Side-chain choices for a minibinder against a PPM family phosphatase

How should a small helical protein cover a surface that mixes acidic side chains, hydrophobic patches and exposed loop backbone? That is the problem posed by this site on a PPM family protein phosphatase from Candidatus Hakubella thermalkaliphila. All structures and binding effects here are model predictions, and experiments might show something different.

Target sequence: MRYFALSDRGRVRSHNEDSCYADGRLFMVADGVGGHQAGEVASRTTVAIMSSALRKVVPSEVEEKVREIARTANRKLLDLAQQDQRLRGMATTLSLVLLLDHLAYVASAGDSRVYLLRDRRLQQITRDHSVVAEMQREGQLTEEEARIHPYRSVITNVIGAEGETYIDFFQVQLRKGDQLLLCTDGLNSMLRDQEIEAIMNISGGPQKICRALVEAANRAGGYDNTTVIVIKV

Starting binder: LREQYEKAFREFEEKFPEYPEIRDLMKELKDQVDNGQGFNYSIIREAMEGAKKSKNKEIWAIVVQHIALLLAEQGYFKSSR

The predicted pose of the binder on its target:
Amino acid sequence: MRYFALSDRGRVRSHNEDSCYADGRLFMVADGVGGHQAGEVASRTTVAIMSSALRKVVPSEVEEKVREIARTANRKLLDLAQQDQRLRGMATTLSLVLLLDHLAYVASAGDSRVYLLRDRRLQQITRDHSVVAEMQREGQLTEEEARIHPYRSVITNVIGAEGETYIDFFQVQLRKGDQLLLCTDGLNSMLRDQEIEAIMNISGGPQKICRALVEAANRAGGYDNTTVIVIKV
Amino acid sequence: LREQYEKAFREFEEKFPEYPEIRDLMKELKDQVDNGQGFNYSIIREAMEGAKKSKNKEIWAIVVQHIALLLAEQGYFKSSR
């Protein structure tokens, strides 16, 4: 199993508020939001809490532990925001993959994504927590309409918000030759799934693929921070 | 933005008085914005779920518009073009 993680500020933003983590077993991307660079505090803090708490976990406990630690991270962000007014409103998305045995455990809050490439075809595993994704699921928008919709940047769930912490959880049985992609929306806002699929199918290692994904996103505009993790099973 | 989300809220009140639970959630979110407070994303989820359960596309459209305008007023867009 090989992997690579790459995070790029992009061509427009003055700061990179994304965070990522990868150790060969646990993988995360987080897209921070908030003024005064508070988004990078949110994303970094969440990744640090999740990575520390999930160092050791048995398969039967993964979902419960992930949900518990997500609540802990959510509470920590709220506490920090109370102590420092510059951090008010800070939040982050989170997409997470934990590999145990031949299973990928996937968790998500927000519109960061995890994709599976199997038999050369790309499939999104996570479901975006966004206004346009909900409209698509209700049959109100095509994919093309969603990409240009006035509300395309509006997310409907995050880590760091008041109220109940909500996280989606999925499980995938892995096969030899599978690839996983974790990404923040700087990638998929610039590239269509077909373009991502084509790049994921190039020959070479995860590092070459990550560089190609980030370069393509930047060529397409580079409007946001782009973070990618590629895993070759 | 305030005038727009207030209009969306009043439109909902006038057209769909039979959905007081959705109205109350919309009002709670509006009050949070008007008071300069952070959002409770659980309320956003409840409002959207309530709108979906109504099976009324007009209710869905008004609720979604209300939420998006309120999030824009607070500056909670991740990016814009």

Each mutant is made from and compared with the reference, the best design so far, initially the starting binder.

Is binding preserved with Gln65Phe and Phe77Met together? The binder's Gln65, in helix 4, grazes target Tyr151, while its loop residue Phe77 rests against target Ser153 and Val154. Yes, predicted binding is essentially preserved, and the reference stays. Phe65 leans on Tyr151, and Met77 keeps Val154 but loses Ser153. The effects may cancel, or both may be small.

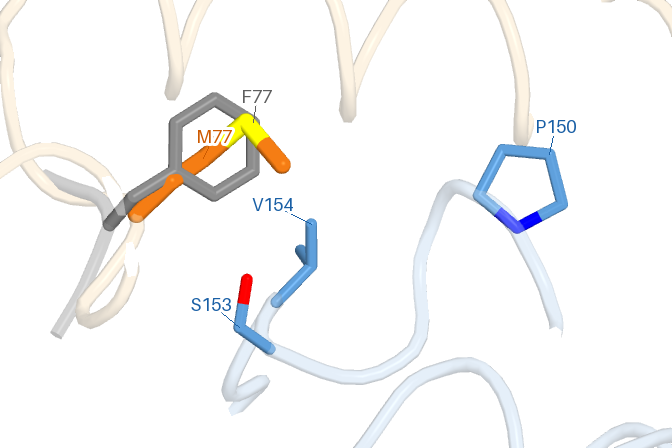
Phe77Met, with the old side chain gray, the new one orange, and target Pro150, Ser153 and Val154 blue. In every panel, a dashed line is a polar contact in that particular model; the text follows the consensus of the predictions, so the two can differ.

Does Phe77His, which puts a more polar ring against target Ser153 and Val154, damage the interface? No, binding likely holds, and the reference is unchanged. Histidine keeps these contacts, and binder Arg81 gains a backbone hydrogen bond to target Arg13. Phenylalanine seems dispensable here.

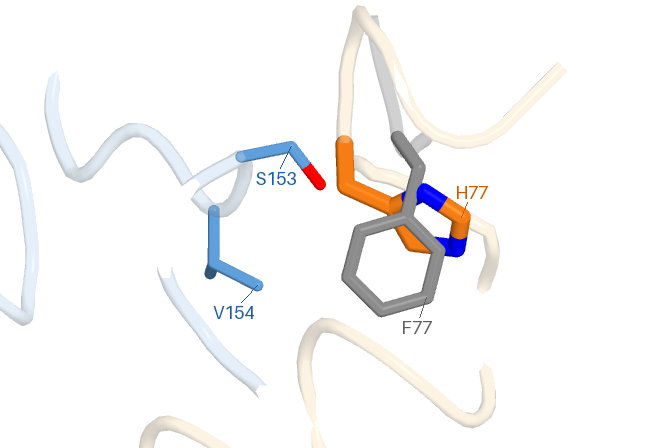
Phe77His beside target Ser153 and Val154.

Does Leu69Ser, at a helix 4 position that brushes target Tyr151, make the binder stickier? No, it is predicted to be about equally sticky and is not kept. Serine also only brushes Tyr151, while binder Gln65 gains a hydrogen bond to that tyrosine. The leucine probably had little contact to lose.

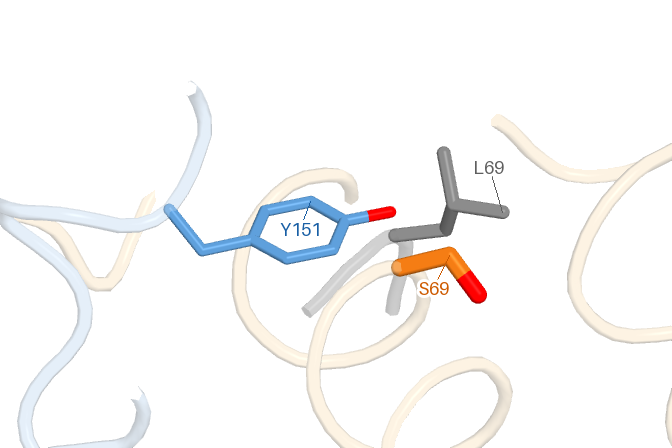
Leu69Ser near target Tyr151.

Is binding preserved in the mutant combining Phe39Leu and Tyr41Leu? The binder's loop residue Phe39 skims target Ala161 and Glu162. Its Tyr41, in helix 3, lies against target Thr156, Asn157, Val158 and Ala161 and shares a backbone hydrogen bond with Glu162. Predicted binding is preserved and improved, and this mutant becomes the reference. Leu39 just reaches Glu162, while Leu41 keeps Asn157, Ala161 and the backbone bond. Binder Tyr76 gains a backbone hydrogen bond with target Ile155, and binder Arg45 loses its bond to Asn157. A shift in seating may explain the gain, but neither replacement can be credited alone.

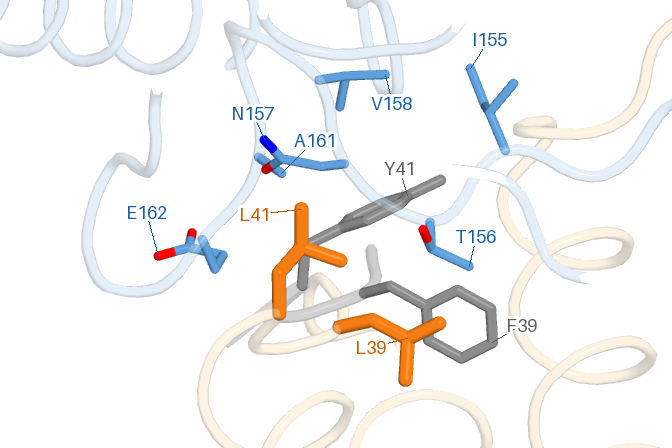
Tyr41Leu and Phe39Leu with target Ile155 through Val158, Ala161 and Glu162.

Does Arg45Lys harm the interface? This helix 3 arginine lies along target Tyr166 and hydrogen-bonds to the backbone of target Glu164. No, binding is expected to hold, and the reference keeps arginine. Lysine loses the hydrogen bond but still meets Tyr166, suggesting that a long, positive side chain suffices.

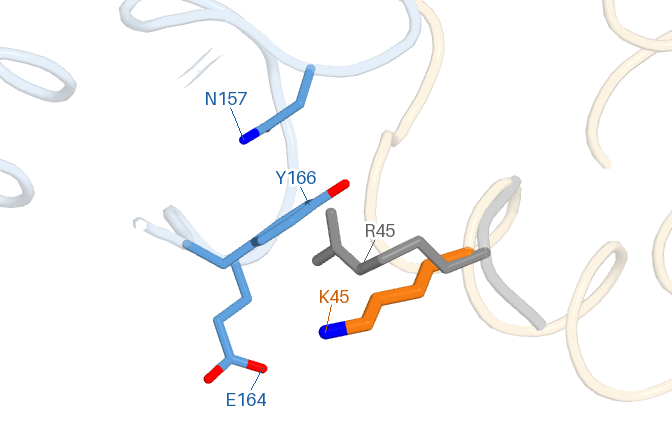
Arg45Lys with target Asn157, Glu164 and Tyr166.

Is the binder stickier with Val64Ile, which enlarges a helix 4 residue touching target Met135? Yes, it is predicted to be far stickier, and the replacement joins the reference. Ile64 reaches target Val131 as well as Met135, so the extra carbon probably fills a hydrophobic gap. Elsewhere, binder Arg45 regains its bond to target Asn157, and binder Trp60 lies less closely against target Gln140.

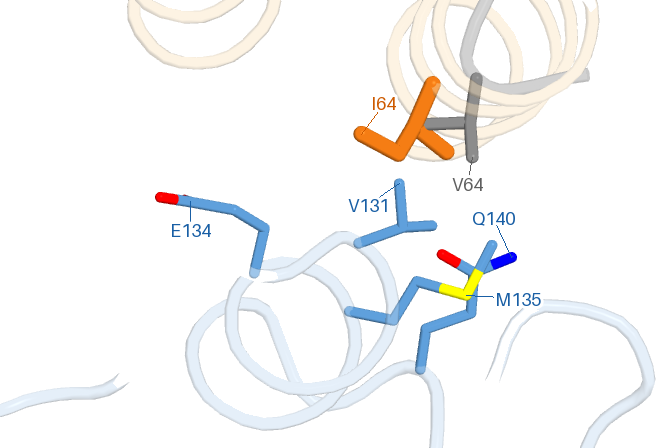
Val64Ile among target Val131, Glu134, Met135 and Gln140.

Does binding survive Arg81Phe? The binder's terminal arginine contacts target Tyr223 and makes a backbone hydrogen bond to target Arg152, close to that residue's like charge. Yes, modelled binding is essentially preserved, and the reference stands. Phenylalanine only grazes Tyr223, and the Arg152 bond disappears, as does binder Arg45's bond to target Asn157. Relief of repulsion may offset these losses.

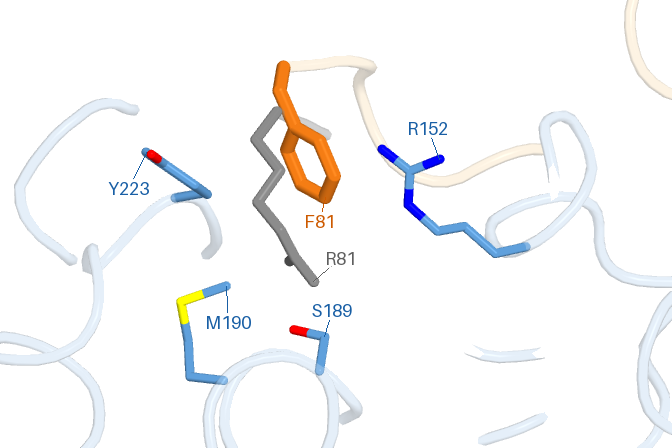
Arg81Phe with target Arg152, Ser189, Met190 and Tyr223.

Would Ala72Ile, where helix 4 scarcely reaches target Val154, damage the interface? No, it likely benefits binding, and it is carried forward. Ile72 settles against target Tyr151 and Val154, plausibly burying surface that alanine leaves open. Binder Tyr76 also gains contact with target Ala161, while binder Leu69 draws away from Tyr151.

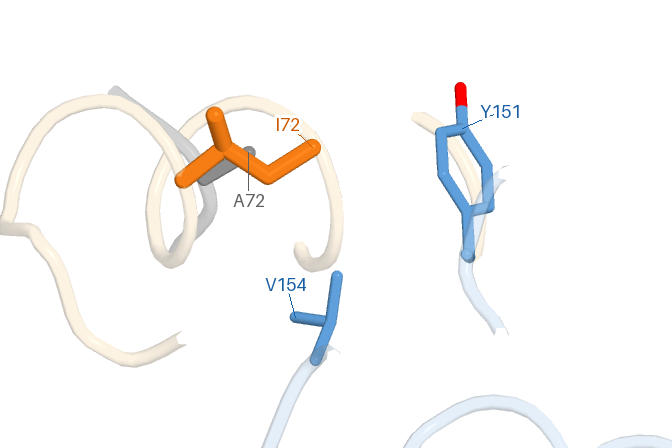
Ala72Ile beside target Tyr151 and Val154.

Does Leu71Val, shortening a helix 4 side chain that meets target Val154 and Thr156, make the binder stickier? No, it is predicted to be far less sticky, so leucine stays. Valine retains only Val154. Although binder Trp60 moves against target Gln140, hydrogen bonds vanish from binder Arg45, Tyr76 and Lys78 to target Asn157, Ile155 and Ser153, respectively. Leucine's reach may seat the binder along this whole loop, and valine is also less suited to helices.

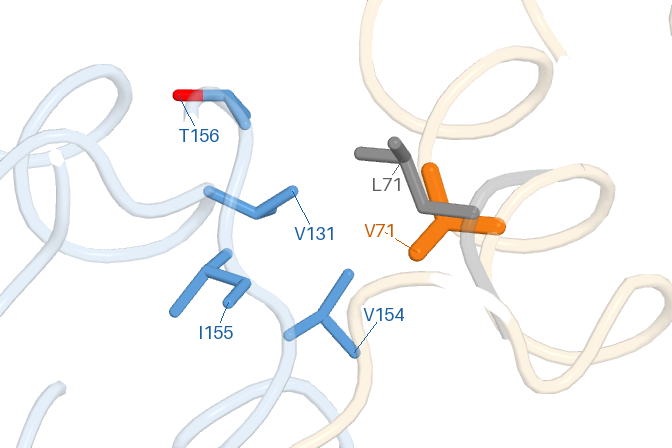
Leu71Val with target Val131, Val154, Ile155 and Thr156.

Is binding preserved with Ser42Glu, where the helix 3 serine hydrogen-bonds to the backbone of target Glu164? Yes, it is essentially preserved in the prediction, and the reference does not change. Glutamate keeps the bond and adds contact with target Gly163, perhaps balancing the cost of sitting near the negative Glu164.

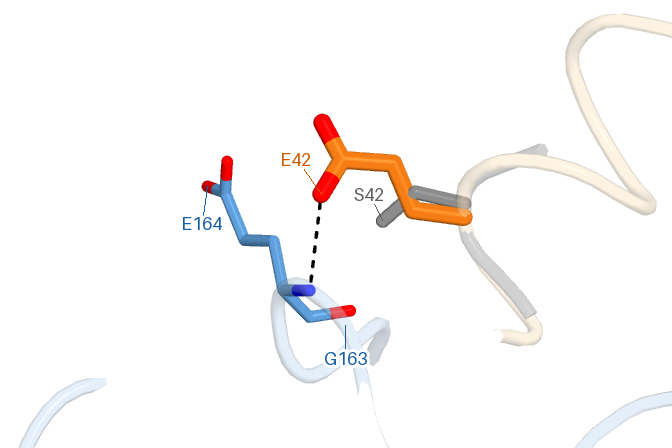
Ser42Glu beside target Gly163 and Glu164.

Do Ser42Tyr and Lys78Asp together hurt the interface? Binder Ser42 bonds to target Glu164. The binder's loop residue Lys78 forms salt bridges with target Asp31 and Asp224, bonds through backbone to target Ser153, and sits near target Arg13. Yes, binding likely suffers, and the pair is dropped. Tyr42 loses the hydrogen bond, and binder Arg45 loses its bond to target Asn157. Asp78 keeps the Ser153 bonds and pairs with Arg13, but faces target Asp31, Asp185 and Asp224. Repulsion is a plausible cause, though neither replacement is tested alone.

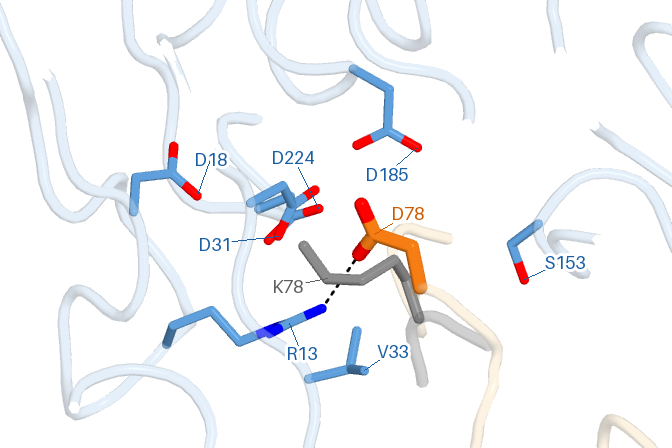
Lys78Asp with target Arg13, Asp31, Ser153, Asp185 and Asp224.

Does Trp60Arg give a stickier binder? This helix 4 tryptophan lies across target Glu134 and Glu138 and hydrogen-bonds to target Gln140. No, the mutant is computed to be less sticky and is set aside. Arginine forms a salt bridge with Glu138 but gives up Glu134 and Gln140, while binder Ile64 picks up Glu134. An exposed charge pair apparently cannot replace the broad ring.

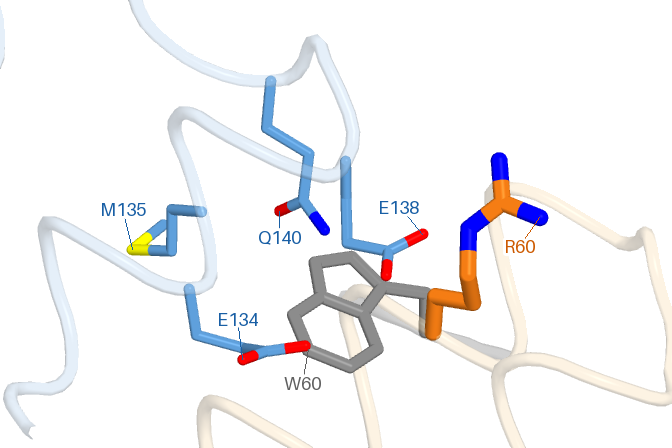
Trp60Arg among target Glu134, Met135, Glu138 and Gln140.

Is binding maintained with Arg45Glu? In the current reference, Arg45 hydrogen-bonds to target Asn157 and Glu164 and rests on target Tyr166. No, predicted binding is reduced, so arginine remains. Glutamate loses the bonds and hardly reaches Tyr166. Since lysine is tolerated without those bonds, the likelier causes are lost contact with the ring and a negative charge near Glu164.

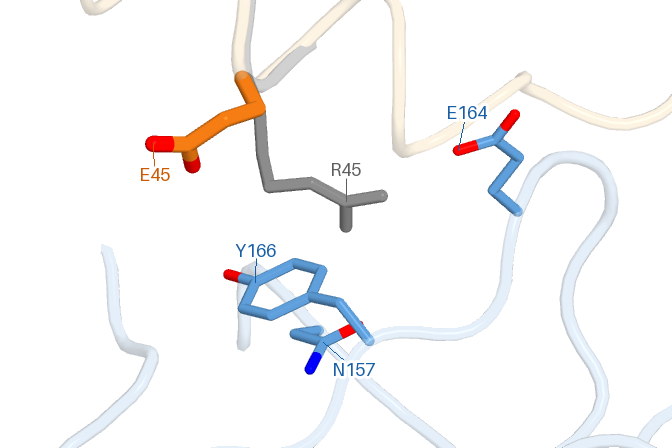
Arg45Glu with target Asn157, Glu164 and Tyr166.

Does Leu41Phe damage the interface where leucine touches target Asn157 and Ala161 and bonds to the backbone of target Glu162? No, binding likely holds, and the reference keeps leucine. Phenylalanine retains these contacts and adds target Thr156 and Val158, while binder Tyr76 loses Ala161. The position seems to accept either hydrophobic shape.

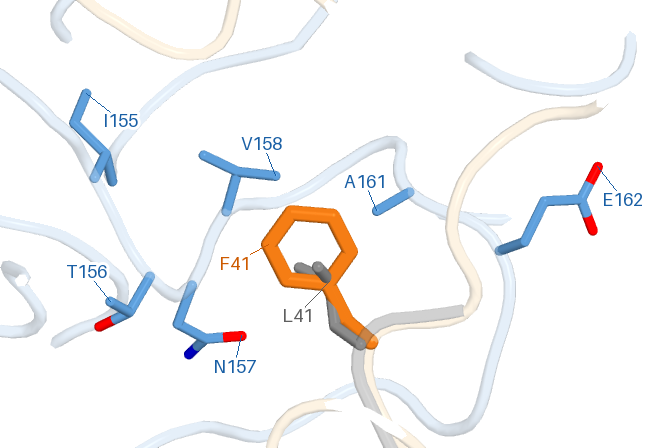
Leu41Phe with target Ile155 through Val158, Ala161 and Glu162.

Do Met48Lys and Trp60His make the binder stickier? Its Met48, in helix 3, touches target Glu134, and its Trp60 meets target Glu134, Glu138 and Gln140. No, the prediction is a less sticky binder, and neither is kept. Lys48 forms a salt bridge with Glu134 as binder Lys52 loses its own. His60 touches Glu138 and hydrogen-bonds to Glu134 and Gln140, while binder Ile64 trades target Val131 for Glu134. The smaller ring or disturbed hydrophobic contact may be responsible, but the replacements cannot be separated.

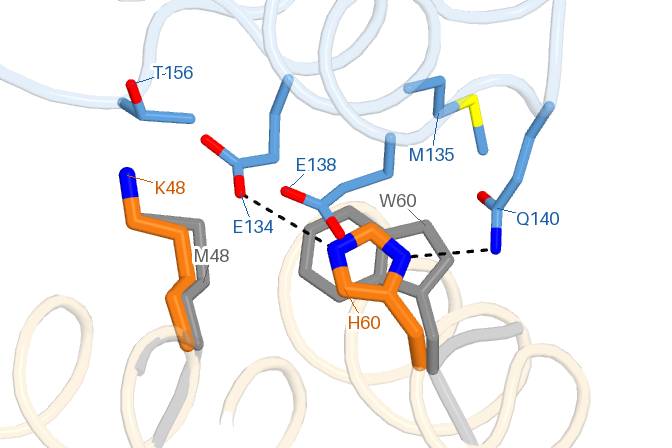
Trp60His and Met48Lys with target Glu134, Met135, Glu138, Gln140 and Thr156.

The best design overall carries Phe39Leu, Tyr41Leu, Val64Ile and Ala72Ile. It is predicted to bind far better than the starting binder, with a confidently modelled interface.

Its sequence: LREQYEKAFREFEEKFPEYPEIRDLMKELKDQVDNGQGLNLSIIREAMEGAKKSKNKEIWAIVIQHIALLLIEQGYFKSSR

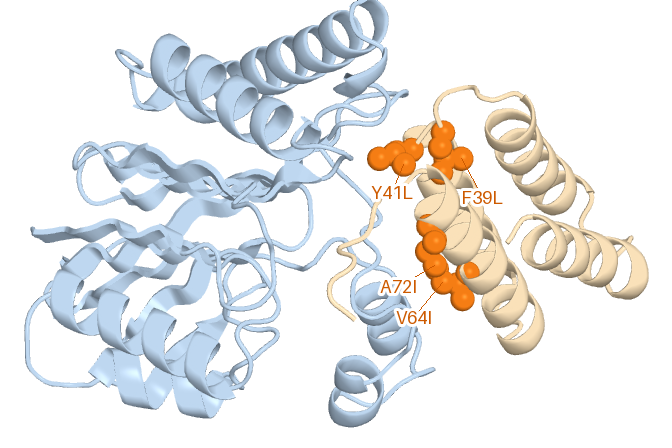
The final complex, with the target pale blue, the binder pale orange, and side chains that differ from the start as orange spheres.

The predictions favor a binder whose helix 4 has enough hydrophobic reach: isoleucine at 64 against target Val131 and Met135, leucine at 71 against Val154 and Thr156, and isoleucine at 72 against Tyr151 and Val154. Around this core, they favor tryptophan at binder position 60, a long positive side chain at 45, and probably lysine at 78 facing the target's aspartates. Leucines at 39 and 41 are favored as a pair, though 41 also accepts phenylalanine.

Binder positions 42, 65, 69, 77 and 81 each tolerate some change without predicted gain. The changes to avoid are shortening Leu71, giving up the large ring of Trp60, and placing an acid at 45 or, probably, 78. A new salt bridge is no guarantee of better predicted binding when it comes at the cost of existing contacts.